# Variants of a helical minibinder against a DjlA N-terminal domain protein

The starting design was an 84-residue minibinder with three helices, all touching its target, a co-chaperone DjlA N-terminal domain-containing protein from Gammaproteobacteria. All structures and binding effects here were computed, not measured.

Target sequence: MLKSVRRFFDQNIKSVSGERHGELPERALQLATASLLVEVSRADFHINAEEREAVVNAVEHMFSLSHQETREIVELAESEIDDATSLYEFTRLVNDHFDYEQKLKIVELLWRVCYADLDKDKYEEHLIRKISDLIYVTHSDFVRMRHRVETQ

Starting binder sequence: GRSPREQVIENLRRMARAVEEIRREGLYQEAQFLFALAALFYEIYLSKRRRGASEERLARVTRAQADVVEEEAEEFRREARAAQ

Predicted complex (target, then binder):
């Protein structure tokens, strides 16, 4: 995830607590979505002018923005695409804004993806454990969520 | 069909679309939860890519991620409808 996505998360998780509808969450979500689309286009394909315009058009259509607004959002996302989102900063945001039951659901869903991947490895299991530790899910609940997915 | 690389891109787009659709339906807290989930899934995808996972493996991982995000979005919709 990009630095802009991390910033969006921080700002918008707090804004929801403050009951700010529409304006801040919408623009930050637009930026995060544009960042994801740019990352997808850039990371796995070489971006040329036609591909860039396709991303701009997709964002414009998705959010019903003017062409100028869309170009500004895509340009901002491009300027920040090189930063990896720190796992510590991301899990810090999760800790600040989600309750324990939501954290348990996150861990369960991480396990669901892990077991759907036919080639799962020790590193993926370590990553789920590290995430669980960083969001303060107990070891017994980490194991319980893994077992729940195993029996599905 | 699509190449593994094209599948990865489509699966990432599926996740972004699911989050935006839930947000547009007025389920703002649910959209923020799905976004957080997608962000963690993306970190896992990046970790696998950095460790040299094949494009076919990355397509499978991202498909599972998108399936989960879409399934959770549908569950939120069902819960919202049941509350009416």
């Amino acid at each position: 995830m990009l630095k802009s996505v991390r910033r969006f998360f921080d700002q918008n998780i707090k804004s929801v607590s403050g009951e700010r509808h529409g304006e801040l969450p919408e623009r930050a979500l637009q930026l995060a979505t544009a960042s994801l689309l740019v990352e997808v286009s850039r990371a796995d394909f070489h971006i040329n002018a036609e591909e860039r315009e396709a991303v701009v058009n997709a964002v414009e259509h998705m959010f019903s923005l003017s062409h100028q607004e869309t170009r500004e959002i895509v340009e901002l996302a491009e300027s920040e695409i090189d930063d990896a989102t720190s796992l510590y900063e991301f899990t810090r945001l999760v800790n600040d804004h989600f309750d324990y039951e939501q954290k348990l659901k996150i861990v369960e869903l991480l396990w669901r993806v892990c077991y759907a991947d036919l080639d799962k490895d020790k590193y993926e299991e370590h990553l789920i454990r590290k995430i669980s530790d960083l969001i303060y899910v107990t070891h017994s609940d980490f194991v319980r969520m893994r077992h729940r997915v195993e029996t599905q | 069909g699509r190449s593994p690389r094209e599948q990865v891109i489509e699966n990432l787009r599926r996740m972004a679309r699911a989050v935006e659709e839930i947000r547009r339906e007025g389920l703002y807290q649910e959209a923020q939860f799905l976004f957080a989930l997608a962000a963690l899934f993306y970190e896992i995808y990046l970790s696998k890519r950095r460790r040299g996972a094949s494009e076919e493996r990355l397509a499978r991982v991202t498909r599972a991620q998108a399936d989960v995000v879409e399934e959770e979005a549908e569950e939120f919709r069902r819960e919202a409808r049941a509350a009416q």

Helix 2 laid Phe33, Phe35, Leu37, Leu40 and Phe41 against a largely hydrophobic surface that included the target's Phe9, Phe90, Phe98 and Leu109. Helix 1 ran along target Thr33, Leu37 and Val40, while helix 3 formed salt bridges with target Lys105, Arg112 and Asp119. Each variant was made from, and compared with, the best design so far, called the reference.

## E72Q

Glu72, on binder helix 3, formed salt bridges with the target's Lys105 and Arg112 and rested on its Leu109. With E72Q applied, predicted binding was enhanced, and this variant became the reference.

Gln72 kept only the leucine contact. Elsewhere, binder Val19 met target Thr33 and binder Tyr28 hydrogen-bonded to the backbone of target Leu24. A subtle resettling may have helped, but the local contacts did not explain the gain.

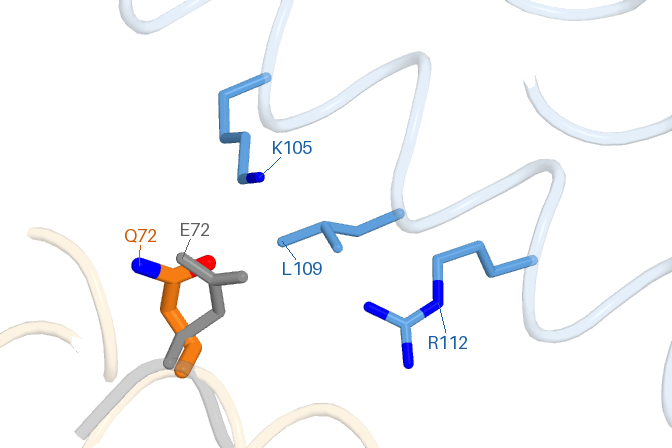
E72Q, with the old side chain in gray, the new one in orange, and target Lys105, Leu109 and Arg112 in blue. Dashes in these pictures mark polar contacts in a single prediction; some don't hold up in repeat predictions, and the text doesn't count them.

## A31I

Ala31, on binder helix 2, only grazed target Leu29. Against the reference, the A31I variant lost on predicted affinity and was dropped.

Isoleucine did pack against that leucine, but the binder's Tyr28 and Gln32 lost hydrogen bonds to the target backbone from Leu24 to Glu26. The branched side chain probably crowded its neighbors.

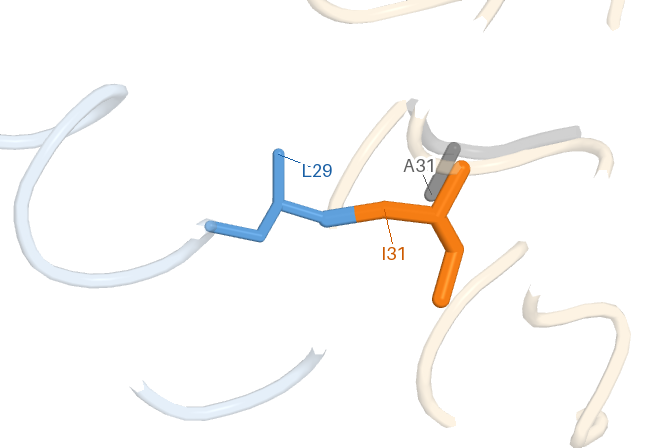
A31I beside target Leu29.

## E43Q

Binder Glu43, on helix 2, lay against target Phe90. The modelled consequence of E43Q was preserved binding, so the reference stood.

Glutamine made the same contact, suggesting that the side chain's shape mattered more here than its charge.

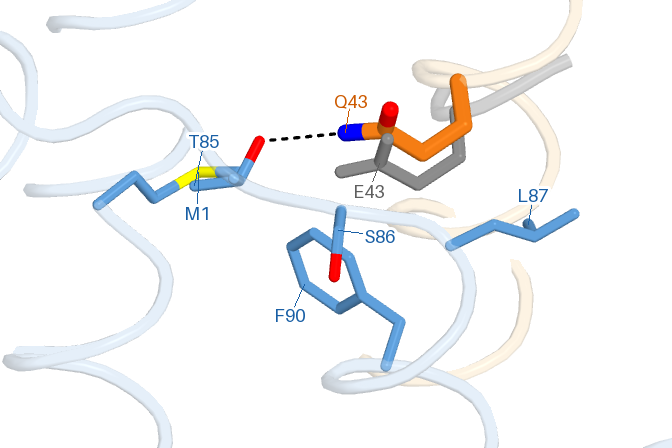
E43Q with target Ser86, Leu87 and Phe90.

## R51Y

Arg51, late in binder helix 2, leaned on target Tyr123. The computed call for R51Y was that binding went down, and arginine stayed.

The new ring touched the same tyrosine, while distant contacts disappeared, including that of binder Ile9 with target Asp44. Nothing at the mutated site clearly accounted for the loss.

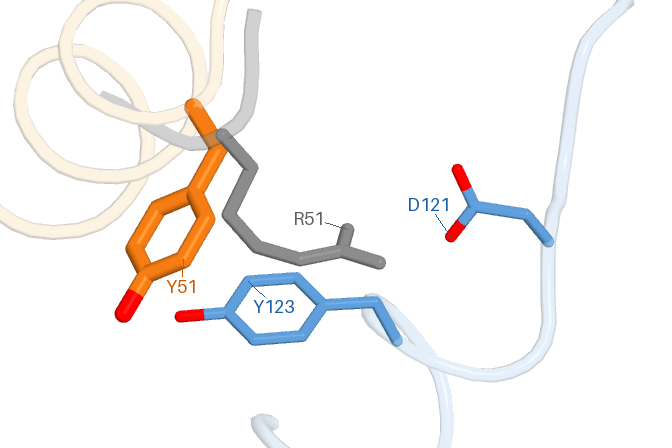
R51Y near target Asp121 and Tyr123.

## R13A

On binder helix 1, Arg13 packed against target Leu37 and hydrogen-bonded to target Ser41. R13A made for an essentially unchanged binder in the prediction and was not kept.

Alanine hardly reached the target, and the pose shifted. Helix 1 lost some packing, while binder Phe35 gained target Phe8 and binder Lys48 paired with target Asp121. These changes may have offset each other.

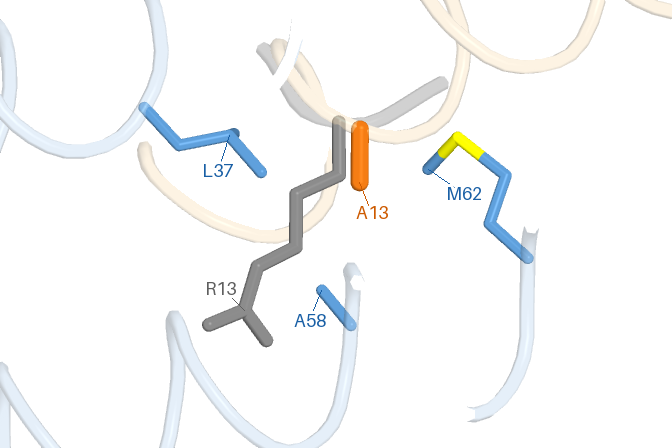
R13A, with the old binder laid onto the new pose, near target Leu37, Ala58 and Met62.

## R23Q

Binder Arg23, on helix 1, lay along the target's Glu26 and Gln30, forming a salt bridge with the glutamate. With R23Q applied, predicted binding was greatly reduced, and the mutation was discarded.

Gln23 touched target Leu29 instead. Shorter and neutral, it could not replace the ion pair, which likely helped to anchor this end of the helix.

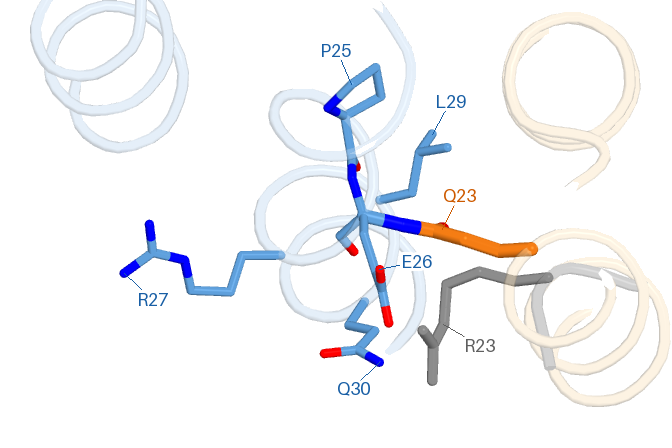
R23Q among target Glu26, Leu29 and Gln30.

## R24E

The binder's next residue, Arg24, hydrogen-bonded to target Ser64 and the backbone of target Met62. The R24E variant lost to the reference on computed affinity and was set aside.

Glu24 found no stable partner. A carboxylate cannot donate a hydrogen bond to a backbone carbonyl as arginine can, which plausibly explained the loss.

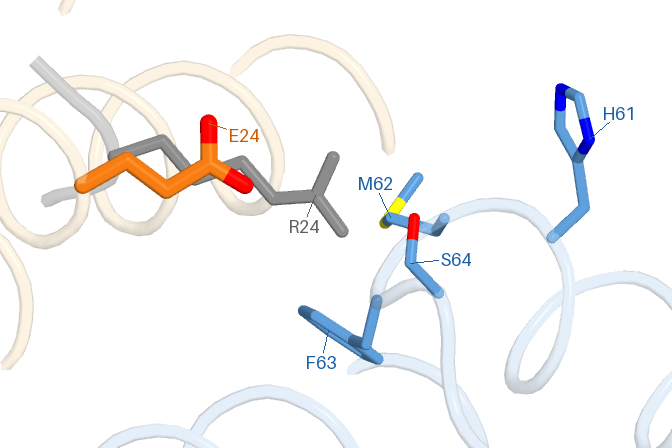
R24E beside target Met62, Phe63 and Ser64.

## Y28R

Tyr28, on binder helix 2, packed along target Leu24 to Glu26, hydrogen-bonded to their backbone and touched target Leu29. The predicted consequence of Y28R was preserved binding, and tyrosine was retained.

Arginine turned to target Glu23 and formed a salt bridge, apparently a fair exchange for the ring's contacts.

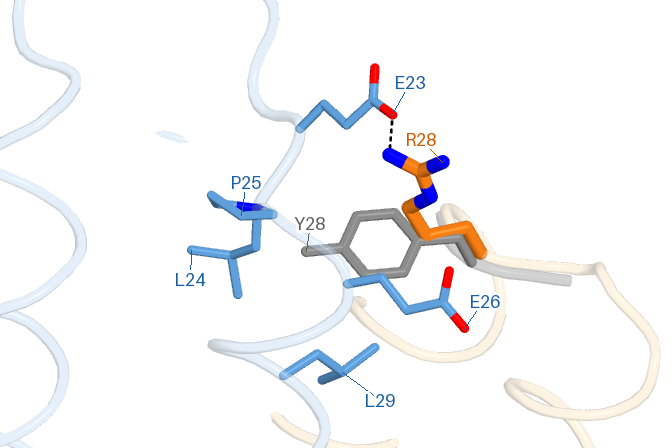
Y28R with target Glu23, Leu24, Pro25 and Glu26.

## S47L

Binder Ser47, on helix 2, made only glancing contact with target Tyr123 and Leu127. For S47L, the computed call was flat binding, leaving the reference in place.

Leucine engaged those residues no better, so its extra hydrophobic surface presumably went unused.

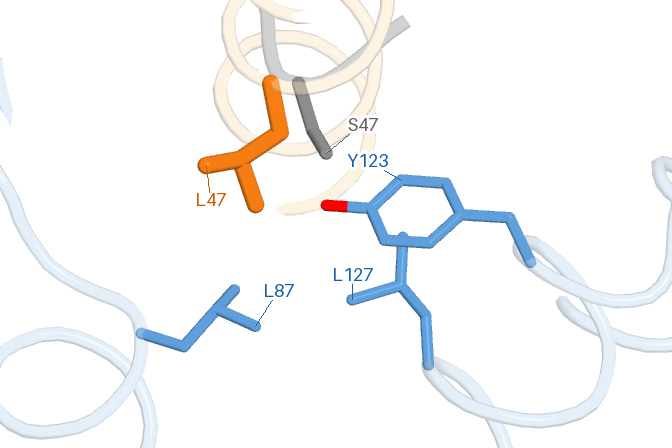
S47L near target Leu87, Tyr123 and Leu127.

## Q32L

Gln32, on binder helix 2, touched target Leu24 and Phe98 and hydrogen-bonded to the backbone of the former. Against the target, Q32L made for a better predicted binder, and it joined E72Q in the reference.

Leu32 settled against the target's Phe9, His97 and Phe98. Placing a nonpolar side chain among these rings probably outweighed the backbone hydrogen bonds lost here and at binder Tyr28.

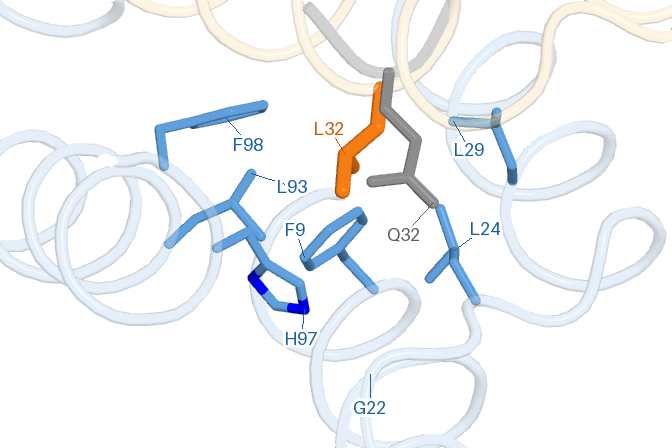
Q32L among target Phe9, Leu24, His97 and Phe98.

## Q72E

Binder Gln72 rested on target Leu109, and Q72E restored the starting glutamate. With the reversion applied, modelled binding was maintained, and the reference kept glutamine.

Glu72 held the leucine contact and regained the salt bridge to target Lys105, though not to Arg112. Glutamine's earlier advantage therefore seemed to depend on the surrounding design, which now carried Leu32.

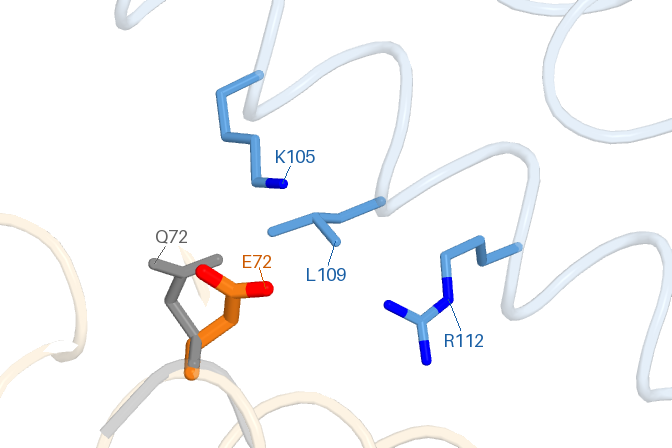
Q72E with target Lys105, Leu109 and Arg112.

## A64E

Ala64, on binder helix 3, sat against target Val113. The A64E variant tied with the reference on predicted affinity and was not adopted.

Glutamate added a salt bridge to target Arg112 and contact with target Ala116, but the binder's Val68 and Gln72 lost packing. That loss, or the cost of desolvating a charge, may have cancelled any benefit.

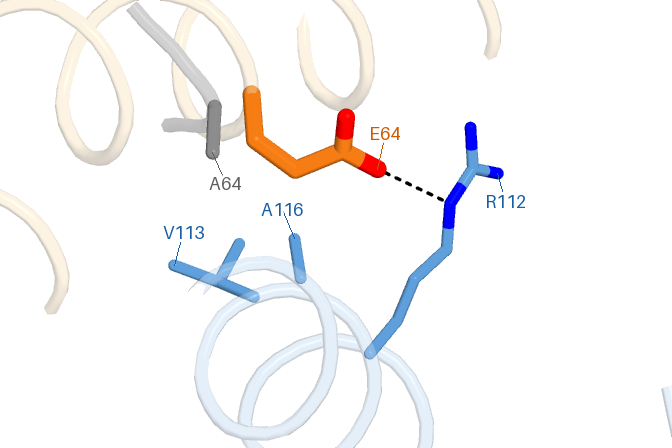
A64E beside target Arg112, Val113 and Ala116.

## L37F

Leu37, in the middle of binder helix 2, packed against target Leu109. The computed consequence of L37F was severely weakened binding, so leucine stayed.

The ring reached target Ile106 and Leu110 as well, yet on helix 1, binder Arg5 and Arg24 lost hydrogen bonds to the target. The site was probably too tight to take phenylalanine without disturbing the wider fit.

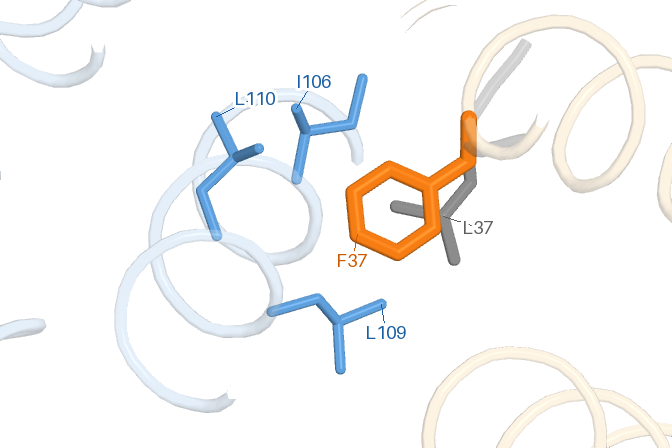
L37F against target Ile106, Leu109 and Leu110.

## R51P

Binder Arg51, still lying on target Tyr123, was next changed to proline. The call for R51P was that predicted binding stayed flat, and the reference was unchanged.

Proline made no lasting target contact, and its backbone constraint was perhaps tolerated so near the helix end. The arginine thus looked dispensable, suggesting that the R51Y penalty came from tyrosine itself or from the earlier background.

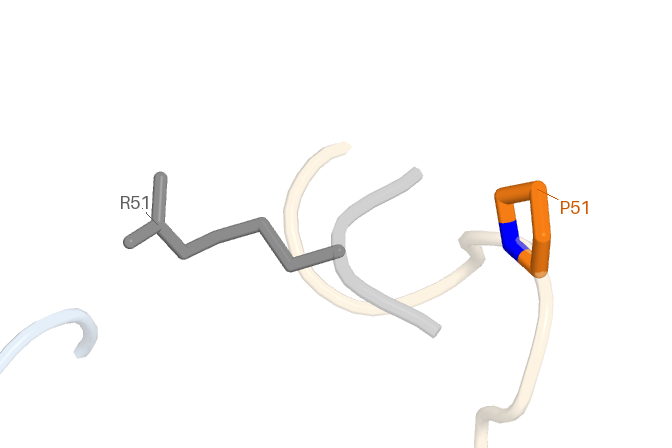
R51P, with the old binder laid onto the new pose and no target residue close enough to draw.

## L12F

Leu12, on binder helix 1, contacted target Val40. L12F made for a better binder in the prediction and was carried into the reference.

Phe12 had the same partner. The broader ring may have covered the valine more fully, although no new contact explained the improvement.

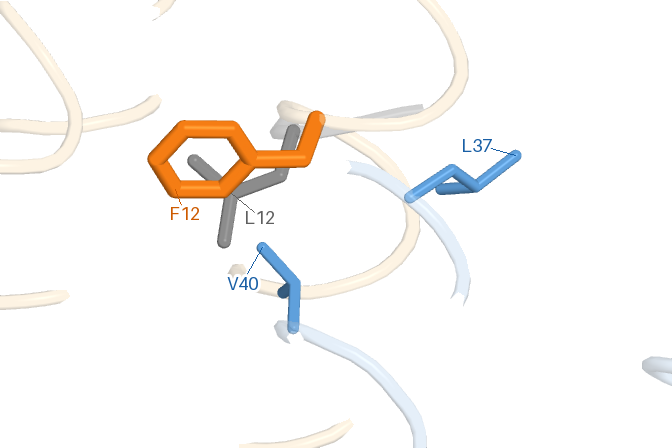
L12F beside target Leu37 and Val40.

## E71Q

Glu71, on binder helix 3, formed a salt bridge with target Arg112. With E71Q applied, binding was expected to be maintained, and glutamate remained.

Gln71 only brushed the arginine. The ion pair presumably contributed little, as is common where water competes for both charges.

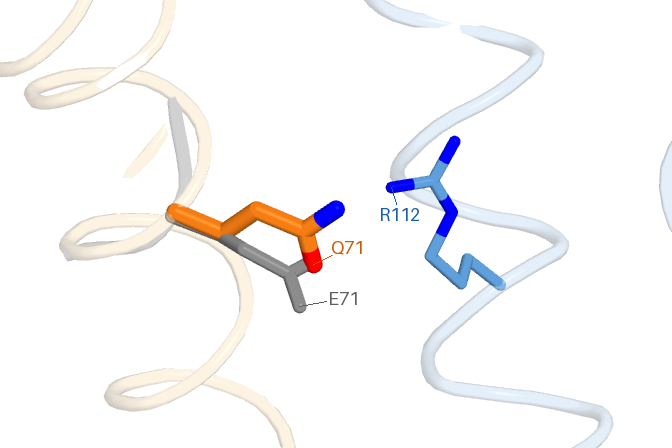
E71Q near target Arg112.

## A64L

In this reference, binder Ala64 scarcely reached target Val113 and Ala116. The A64L variant tied on computed affinity and was not carried forward.

Leucine packed against target Ala116 and Asp117, while binder Arg57 lost its salt bridge to that aspartate. As with glutamate here, new contacts seemed to come at a neighbor's expense.

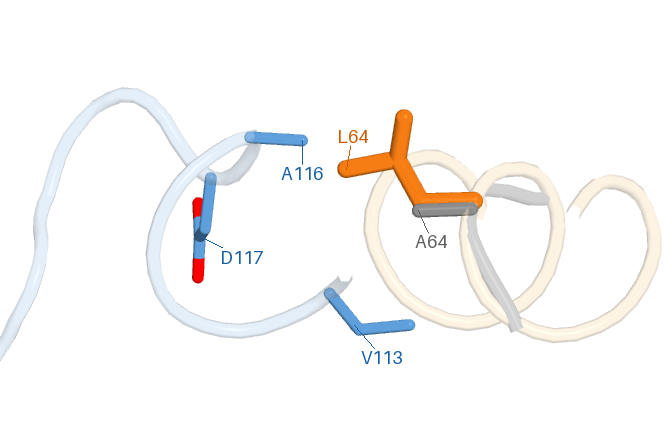
A64L with target Val113, Ala116 and Asp117.

## L12F, Q32L and E72Q together

The best design carried these three mutations. It was predicted to bind far better than the start, with a confidently modelled interface.

Final binder sequence: GRSPREQVIENFRRMARAVEEIRREGLYQEALFLFALAALFYEIYLSKRRRGASEERLARVTRAQADVVEEQAEEFRREARAAQ

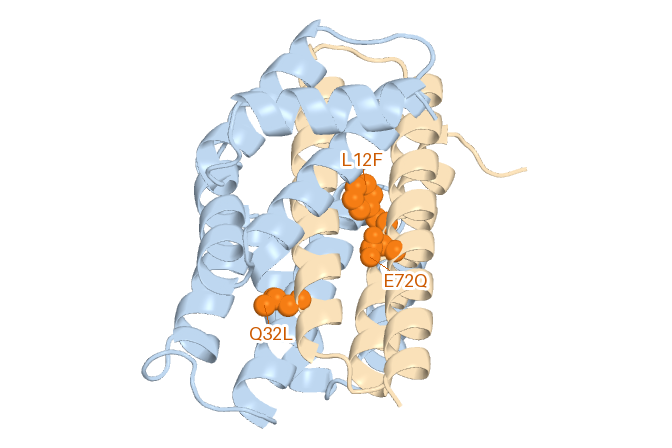
The final complex, with the target in pale blue, the binder in pale orange and the side chains changed from the start as orange spheres.

The predictions favored a hydrophobic face on binder helix 2, with leucine at 32 among the target's aromatic rings and leucine, rather than phenylalanine, at 37. The binder's Phe33, Phe35, Leu40, Phe41 and Tyr42 extended that face, though they were never varied. On helix 1, the preference was for phenylalanine at 12 over target Val40, arginine at 23 facing target Glu26, and arginine at 24 reaching the backbone of target Met62.

Glutamine at binder position 72 helped in one background only, and the substitutions tried at 13, 28, 43, 47, 64 and 71 made little predicted difference. Above all, the predictions favored keeping the positive charge at 23 and avoiding extra bulk at 37. They also argued against glutamate at 24, isoleucine at 31 and tyrosine at 51.